Minibinder design against a YopX family protein

The target is a YopX family protein from Bacillota.

Target sequence: MNEFRVWDKKENKMYYDGFLIGTSGELYRVVESFENLDNSLDFNIIAVNQENYDVMHCLSGRTDKSCEPVYAKDILRYDTGYEFCIEYGTHDAFCQGDKLWGTNEGFVAALYDPVTGSDYNDIYPLLDIETLAVVVGNIFEGYQVLENPNVYGEGG

Starting binder sequence: SRERNARRFADYMSSYDLAKQKGRPELADHILELIKAQAGEVGVNADDFDSVDELLDYIDEEYVKPYQ

A model of the two together, with the target as the first chain:
């Protein structure tokens, strides 16, 4: 399980390895070097311009219904057909009455539509993703090709 | 634990209220089915109640408020 992935905005490519995050949040790229005198493979670590990348952390200890890891900016589809984009942020928590008014910081589900994108005014907790949702893509690569695309959406 | 159940119920109930507030009745119905399933895990049968409001009030009084 990779702790994060990186979208390269210039290459339009997702990387699940080859990057490091420094202790102060700096992004580095690992590149191979062949300029050593003994002709051995070596690696250089190059600080990169972070404006060219999007870093997406994996949700630690959580998976979708297919037991696949889930990352920020993934698109989740629930059995109802509703889709959500995973975001990091705050959401209001309340129930009837005043008992649970407040905010929670962390990963949240923004209601998602492929034409209009994430609705940041329509944000929910990640409810039962392990049993009821599947990752169907991410906002950078779009919908992924699934071998069984309607496992949950059979005539509903 | 009982405290984890209370938090889970609170999250479901707040999500249900939010979906209704935002005019998402099909999403609200989906979340209500999650509430009913979670209630079943603790021995509460939604069919024993005359309305959704009575079910949700019962869950709040018995499983949320005591453990906050």
């Amino acid at each position: 399980m990779n702790e994060f992935r990186v979208w390269d905005k210039k290459e339009n490519k997702m990387y699940y390895d080859g990057f490091l995050i420094g202790t102060s949040g700096e992004l580095y790229r690992v590149v191979e070097s062949f300029e050593n005198l003994d002709n051995s493979l070596d690696f250089n670590i190059i600080a990169v311009n972070q404006e060219n990348y999007d870093v997406m952390h994996c949700l630690s200890g959580r998976t979708d219904k297919s037991c696949e890891p889930v990352y920020a900016k993934d698109i989740l589809r629930y059995d109802t057909g509703y889709e959500f984009c995973i975001e990091y942020g705050t959401h209001d928590a309340f129930c009837q009455g005043d008992k649970l008014w407040g905010t929670n910081e962390g990963f949240v589900a923004a209601l998602y539509d492929p034409v209009t994108g994430s609705d940041y005014n329509d944000i929910y907790p990640l409810l039962d993703i392990e049993t009821l949702a599947v990752v169907v893509g991410n906002i950078f690569e779009g919908y992924q090709v699934l071998e069984n695309p309607n496992v949950y959406g059979e005539g509903g | 634990s009982r405290e984890r159940n209370a938090r889970r119920f609170a999250d479901y109930m707040s999500s249900y209220d939010l979906a209704k507030q935002k005019g998402r009745p099909e999403l609200a119905d989906h979340i209500l089915e999650l509430i009913k399933a979670q209630a079943g895990e603790v021995g509460v049968n939604a069919d024993d109640f005359d309305s959704v409001d009575e079910l949700l009030d019962y869950i709040d009084e018995e499983y949320v408020k005591p453990y906050q």

All structures and binding outcomes described here come from computation, and none has been measured.

Design 1. Three binder residues change: leucine 18 to tyrosine in helix 1, arginine 24 to asparagine in the following loop, and aspartate 57 to asparagine in helix 3. The starting binder has no reliable placement on the target, so their contacts are unknown. Following these swaps, predicted binding is reduced. The variant cannot be placed either, which leaves the decline unexplained. The starting sequence remains the working design.

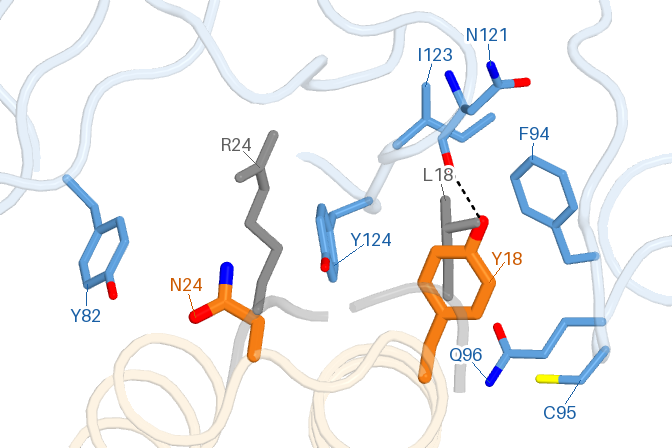
Leucine 18 to tyrosine and arginine 24 to asparagine, with old side chains in gray, new ones in orange and target residues, including Tyr82, Phe94 and Tyr124, in blue. These views use one predicted model apiece and draw its polar contacts as dashes; the text counts only contacts that most of the models share.

Design 2. Arginine 8 to glutamine and alanine 19 to threonine, both in helix 1, accompany leucine 34 to alanine in helix 2. None of the old residues has a known partner. Modelled binding under these swaps is impaired. The position of the binder is still uncertain, no single swap can be blamed, and all three are dropped.

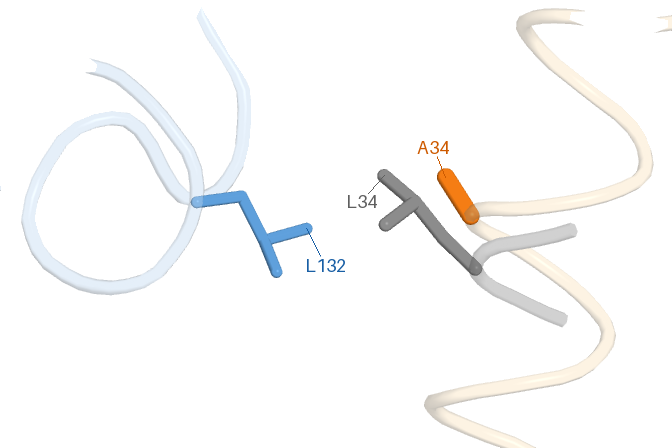
Leucine 34 to alanine near target Leu132, with the old binder laid onto the new pose.

Design 3. The only swap is serine 15 to leucine in helix 1, again without established contacts. The prediction is unfavorable for binding. A larger, greasier side chain here yields no dependable pose from which to read a reason, and serine stays.

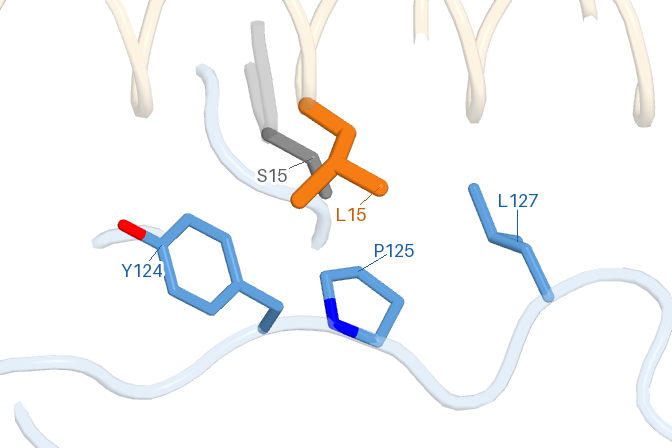
Serine 15 to leucine, with target Tyr124, Pro125 and Leu127.

Design 4. Each helix takes a swap: methionine 13 to leucine in the first, glutamine 38 to asparagine in the second and leucine 56 to phenylalanine in the third. The old residues have no assignable contacts. In silico, affinity improves greatly over the working design. The binder now has a defined pose, yet Asn38 only grazes target Asp128, and neither Leu13 nor Phe56 holds a steady target contact. The gain may come from better packing among the binder's own helices, but the contacts do not show this or single out a swap. All three are carried forward as the new working design.

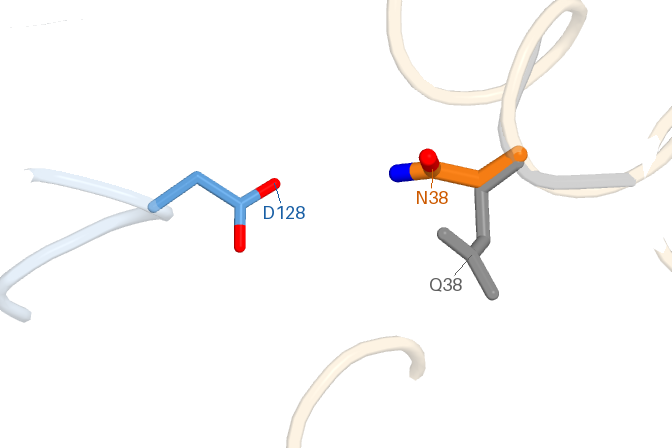
Glutamine 38 to asparagine near target Asp128, with the old binder laid onto the new pose.

Design 5. Glutamate 3 to aspartate shortens a side chain near the start of helix 1 that has no lasting contact with the target. After this swap, predicted binding is weaker. Asp3 finds no partner either, while binder Arg8 stops packing against target Asp128. Aspartate generally suits helices less well than glutamate, so it may unsettle this end of the helix. Glu3 is retained.

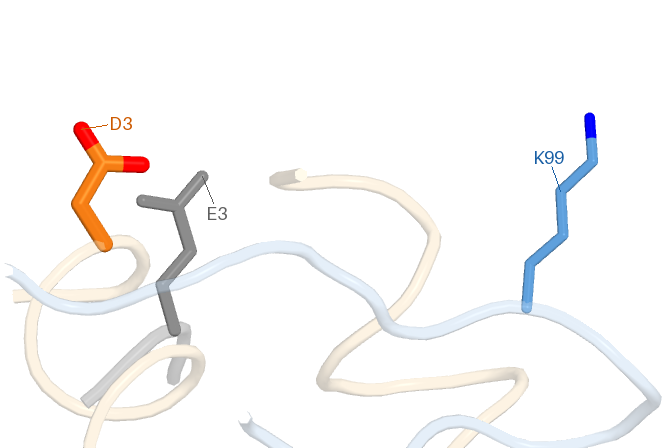
Glutamate 3 to aspartate, with target Lys99.

Design 6. Aspartate 17 to glutamate lengthens a helix 1 side chain that makes no consistent target contact. Computed binding is greatly improved. Glu17 packs against target Phe94 and Trp101, and the pose shifts so that binder Leu13 meets target Gln96, Ser14 meets Phe94 and Leu18 meets Trp101. The charge is unchanged, so the likely benefit is the extra methylene, which lets the side chain reach the aromatic rings, perhaps aided by glutamate's greater helix propensity. Glu17 joins the working design.

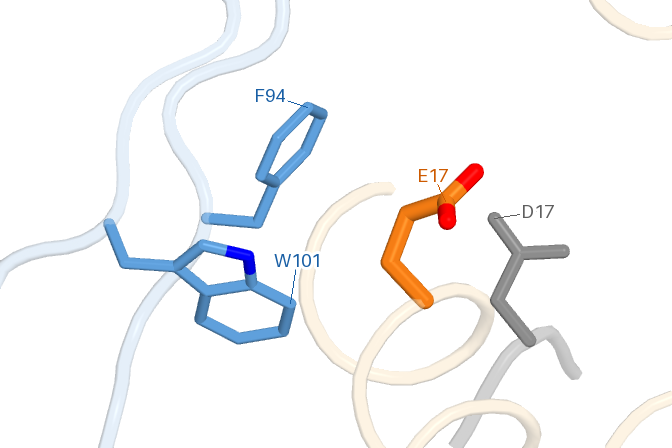
Aspartate 17 to glutamate, with target Phe94 and Trp101.

Design 7. Helix 1 takes arginine 8 to tyrosine, aspartate 11 to tyrosine and tyrosine 12 to isoleucine. In the working design, Arg8 packs on target Asp128 and forms a salt bridge with it, Asp11 rests on target Pro125, and Tyr12 lies against target Leu127 and Asp128, hydrogen bonding to the latter. The set is predicted to be strongly unfavorable. The binder loses its defined pose. Removing both the positive charge and the hydrogen bond that serve Asp128 is a plausible cause, though added bulk at position 11 could also matter. The swaps are discarded.

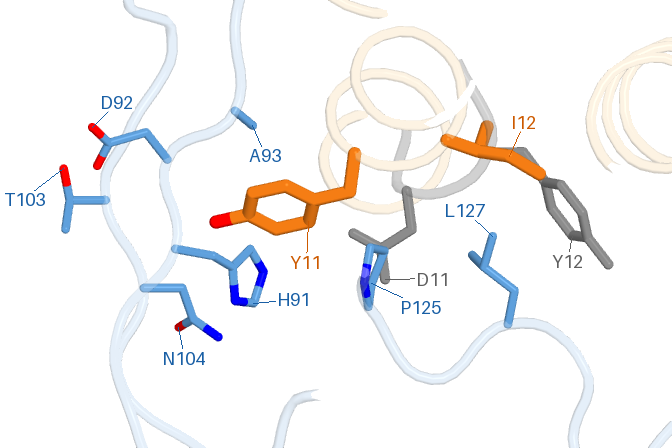
Aspartate 11 to tyrosine and tyrosine 12 to isoleucine, with target residues including His91, Pro125 and Leu127.

Design 8. Aspartate 53 to leucine alters a helix 3 residue that just brushes target Gln96. Modelled affinity falls far below that of the working design. Leu53 has no steady contact and the binder moves. Its Arg7 reaches target Trp101, but Arg8 no longer packs on target Asp128, Leu13 leaves target Gln96, and Ser14 loses its hydrogen bond to the backbone of target Phe94. So faint an original contact hardly explains the loss; aspartate may instead help stabilize the start of its helix. Asp53 stays.

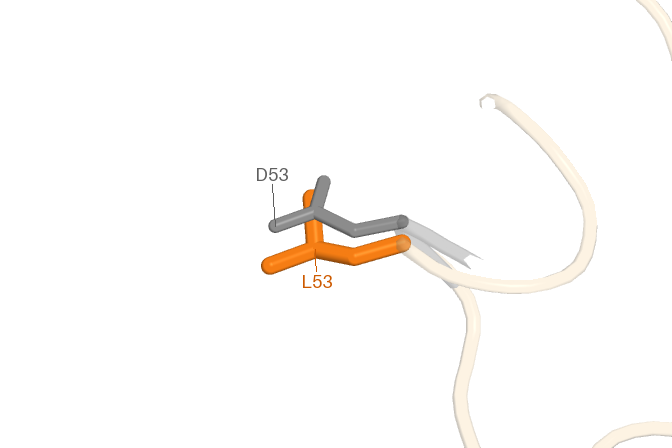
Aspartate 53 to leucine, with the old binder laid onto the new pose and no target residue close enough to draw.

Design 9. Arginine 8 to proline and aspartate 11 to tyrosine are combined with leucine 34 to valine. The old residues contact target Asp128, Pro125 and Leu132, respectively. Following these swaps, predicted binding is sharply reduced. In a shifted pose, Pro8 has no steady partner, Tyr11 packs on target His91 and Pro125, and Val34 on target Leu127. Binder Tyr12 loses its hold on target Asp128, and new contacts with target Trp101 and Tyr82 do not compensate. Proline removes the salt bridge and probably distorts the helix, but its share cannot be separated from the others. None is kept.

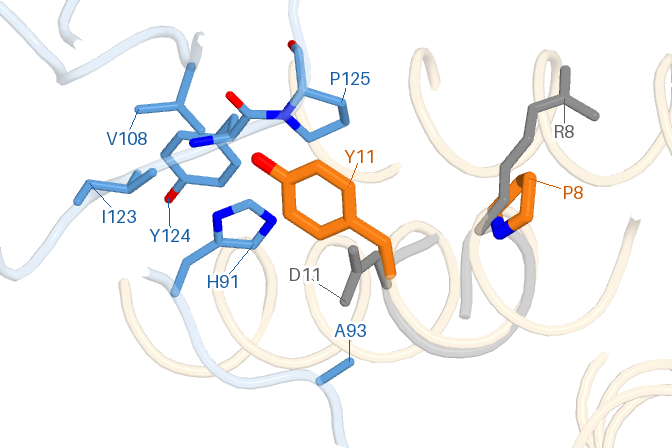
Aspartate 11 to tyrosine and arginine 8 to proline, with target residues including His91, Tyr124 and Pro125.

Design 10. The swaps are aspartate 11 to glutamine, tyrosine 12 to histidine and aspartate 60 to tyrosine. Asp11 and Tyr12 cover target Pro125, Leu127 and Asp128, while Asp60 in helix 3 packs on target Gln96 and hydrogen bonds to the backbone of target Gly97. Expected binding is severely impaired. No trustworthy pose remains. Disturbing polar contacts in two separate patches may be more than the interface can absorb, and the working design is unchanged.

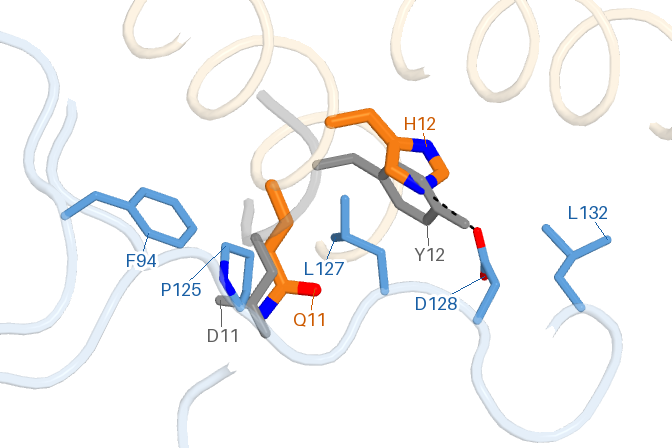
Tyrosine 12 to histidine and aspartate 11 to glutamine, with target residues including Pro125, Leu127 and Asp128.

Design 11. Leucine 13 to lysine and alanine 19 to phenylalanine in helix 1 come with leucine 27 to asparagine in helix 2. Leu13 touches target Gln96 and Ala19 touches target Tyr124. Leu27 packs on target Tyr82 and Tyr124, and its backbone hydrogen bonds to Tyr82. The predicted effect is highly unfavorable. The binder can no longer be placed with confidence. Asparagine offers the tyrosines less nonpolar surface, phenylalanine may crowd them, and lysine adds charge at a formerly nonpolar position. Any of these could be responsible, and all are set aside.

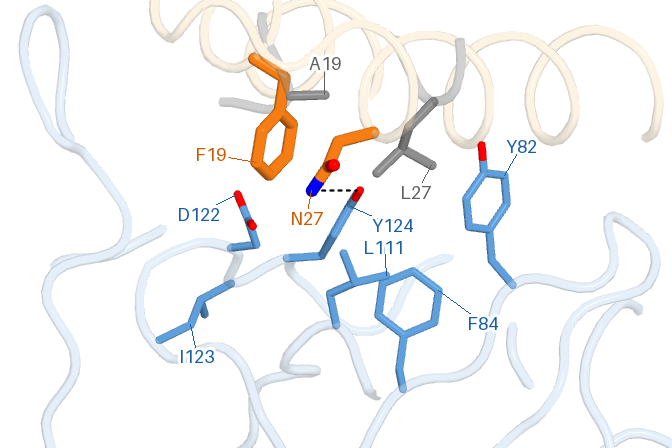
Leucine 27 to asparagine and alanine 19 to phenylalanine, with target residues including Tyr82, Phe84 and Tyr124.

Design 12. Aspartate 11 to leucine is made alone, at the helix 1 position resting on target Pro125. In silico, affinity declines steeply against the working design. Leu11 keeps Pro125 and adds target Phe94 and Trp101, and binder Ala6, Arg7 and Ala10 also reach Trp101. With this shift, however, Arg8 and Tyr12 stop packing on target Asp128, and Glu17 leaves Phe94. The leucine seems to draw the helix toward the aromatic patch at the expense of better contacts. Tyrosine and glutamine here also appear only in much poorer designs, consistent with a preference for the small aspartate, which is retained.

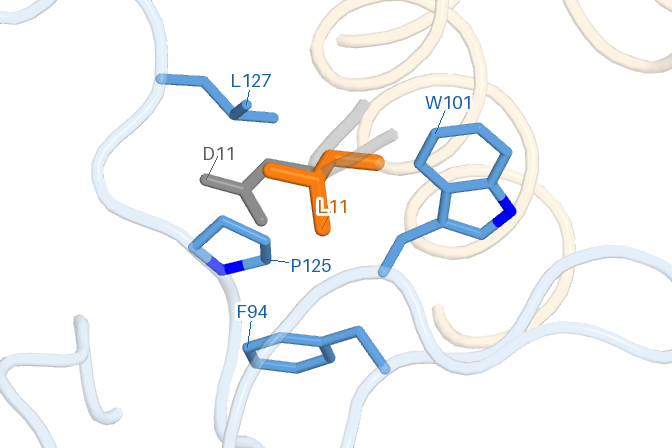
Aspartate 11 to leucine, with target Phe94, Trp101, Pro125 and Leu127.

Design 13. Helix 1 receives arginine 8 to glutamine, serine 15 to arginine and alanine 19 to lysine. Arg8 pairs with target Asp128, Ser15 lightly touches target Tyr124, Pro125 and Leu127, and Ala19 packs on Tyr124. With these swaps, predicted binding is much reduced. Gln8 only skims Asp128, Arg15 packs on Pro125, and Lys19 keeps Tyr124 while forming a salt bridge with target Asp122. The binder shifts, gaining contacts at target Tyr82 and Asp122 but losing those of its Asp11 and Leu13, along with the Ser14 hydrogen bond. The new salt bridge apparently cannot make up for a displaced helix, and the set is dropped.

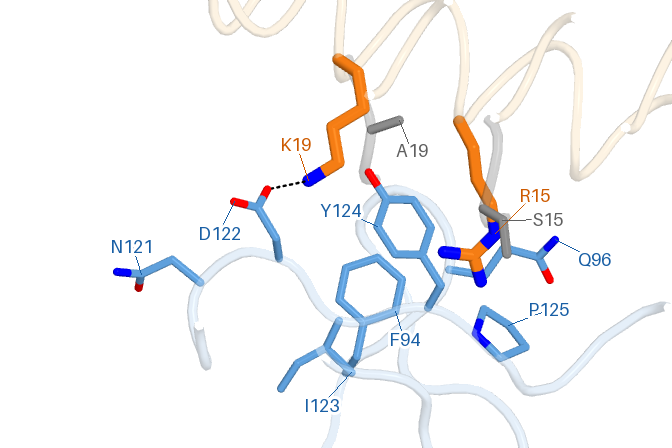
Serine 15 to arginine and alanine 19 to lysine, with target residues including Asp122, Tyr124 and Pro125.

Design 14. Serine 15 to arginine is now made alone, facing the same target residues, Tyr124, Pro125 and Leu127. Modelled binding is heavily impaired. The pose becomes uncertain, so this swap is damaging even without its companions from design 13. Together with the leucine of design 3, it suggests that serine's light touch reflects a tight space with little room for anything larger. Ser15 stays.

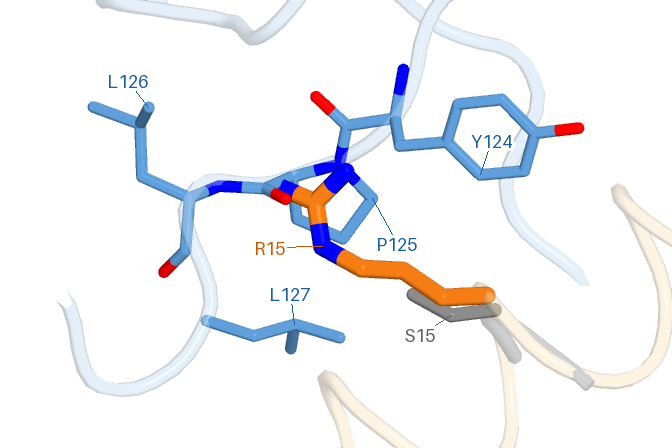
Serine 15 to arginine beside target Tyr124, Pro125, Leu126 and Leu127, with the variant laid onto the working design's pose.

Design 15. The swaps are arginine 8 to glutamate, tyrosine 12 to serine and glutamine 21 to glutamate, all in helix 1. Arg8 and Tyr12 both engage target Asp128, and Gln21 packs on target Trp101. The combination is computed to be very unfavorable. Neither new glutamate holds a steady contact, and Ser12 keeps only target Leu127. The binder moves, bringing helix 2 onto target Phe84, Leu127 and Asp128, while its Leu13 and Ser14 lose target Gln96 and Phe94. Charge repulsion from Asp128 and the missing tyrosine ring are likely contributors, though neither is isolated. The swaps are not kept.

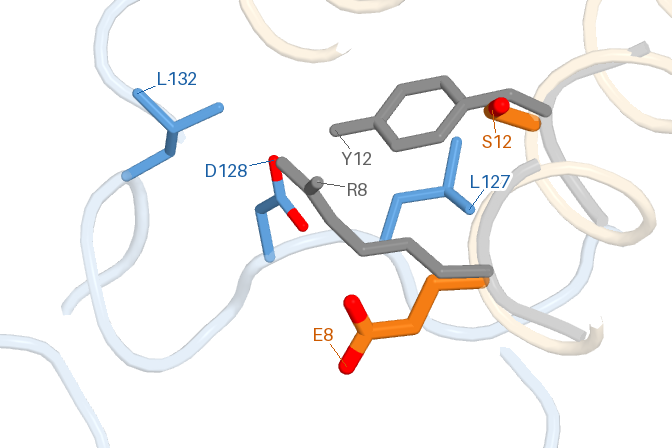
Tyrosine 12 to serine and arginine 8 to glutamate, with target Leu127, Asp128 and Leu132.

Design 16. Glutamate 17 to asparagine changes the helix 1 residue lying against target Phe94 and Trp101. Predicted affinity drops well below that of the working design, by a large margin. Asn17 merely grazes target Gln96. The pose shifts, and although binder Ala10 and Val64 reach Trp101, the packing that Leu13, Ser14 and Leu18 gained in design 6 disappears. Both acidic aspartate and neutral asparagine fare much worse than glutamate, which points to length, and possibly helix propensity, more than charge. Glu17 is retained.

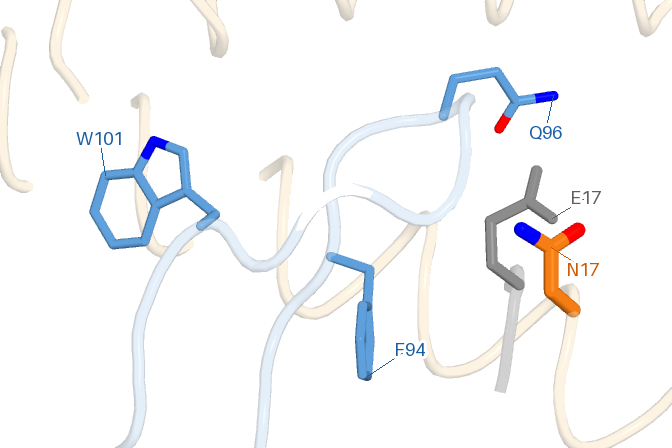
Glutamate 17 to asparagine, with target Phe94, Gln96 and Trp101.

The best design overall is design 6, which carries methionine 13 to leucine, aspartate 17 to glutamate, glutamine 38 to asparagine and leucine 56 to phenylalanine. It has a confidently modelled interface and is predicted to bind far better than the starting sequence.

Final binder sequence: SRERNARRFADYLSSYELAKQKGRPELADHILELIKANAGEVGVNADDFDSVDELFDYIDEEYVKPYQ

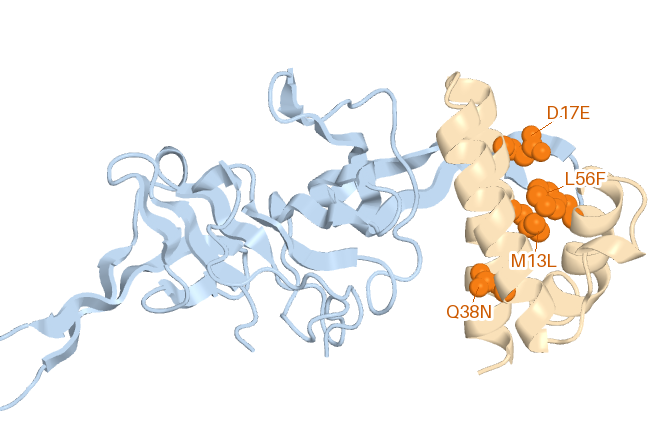
The whole final complex, with the target in pale blue, the binder in pale orange and the side chains that differ from the start as orange spheres.

The predictions favor a binder whose first helix spans the target's aromatic strand residues, Phe94 and Trp101, and its loop from Tyr124 to Asp128. On the aromatic side, binder position 17 does best with the reach of glutamate, supported by Leu18 and Gln21 on Trp101 and by Ser14 hydrogen bonding to the Phe94 backbone. On the loop side, the models favor small side chains at binder positions 11 and 15, and probably 19. A positive charge at 8 and a hydrogen-bonding aromatic at 12 suit target Asp128, although those positions were changed only alongside others.

The remaining modelled contacts are less well tested. Binder Lys22 hydrogen bonds to the backbone of target Asn121, and Arg24 forms salt bridges with target Asp119 and Asp122. In helix 2, Leu27 and His30 cover target Tyr82, and Leu34 meets target Leu132. Binder Leu13 and Phe56 pack on target Gln96, while the acidic Asp57 and Asp60 engage target Gln96, Gly97 and Lys99.

The predictions argue against bulk at binder positions 11 and 15, a shorter side chain at 17, and removing the partners of target Asp128. They also favor keeping Glu3 and Asp53, which matter despite touching little or nothing. Above all, they disfavor new contacts that come at the cost of moving helix 1 off its existing partners.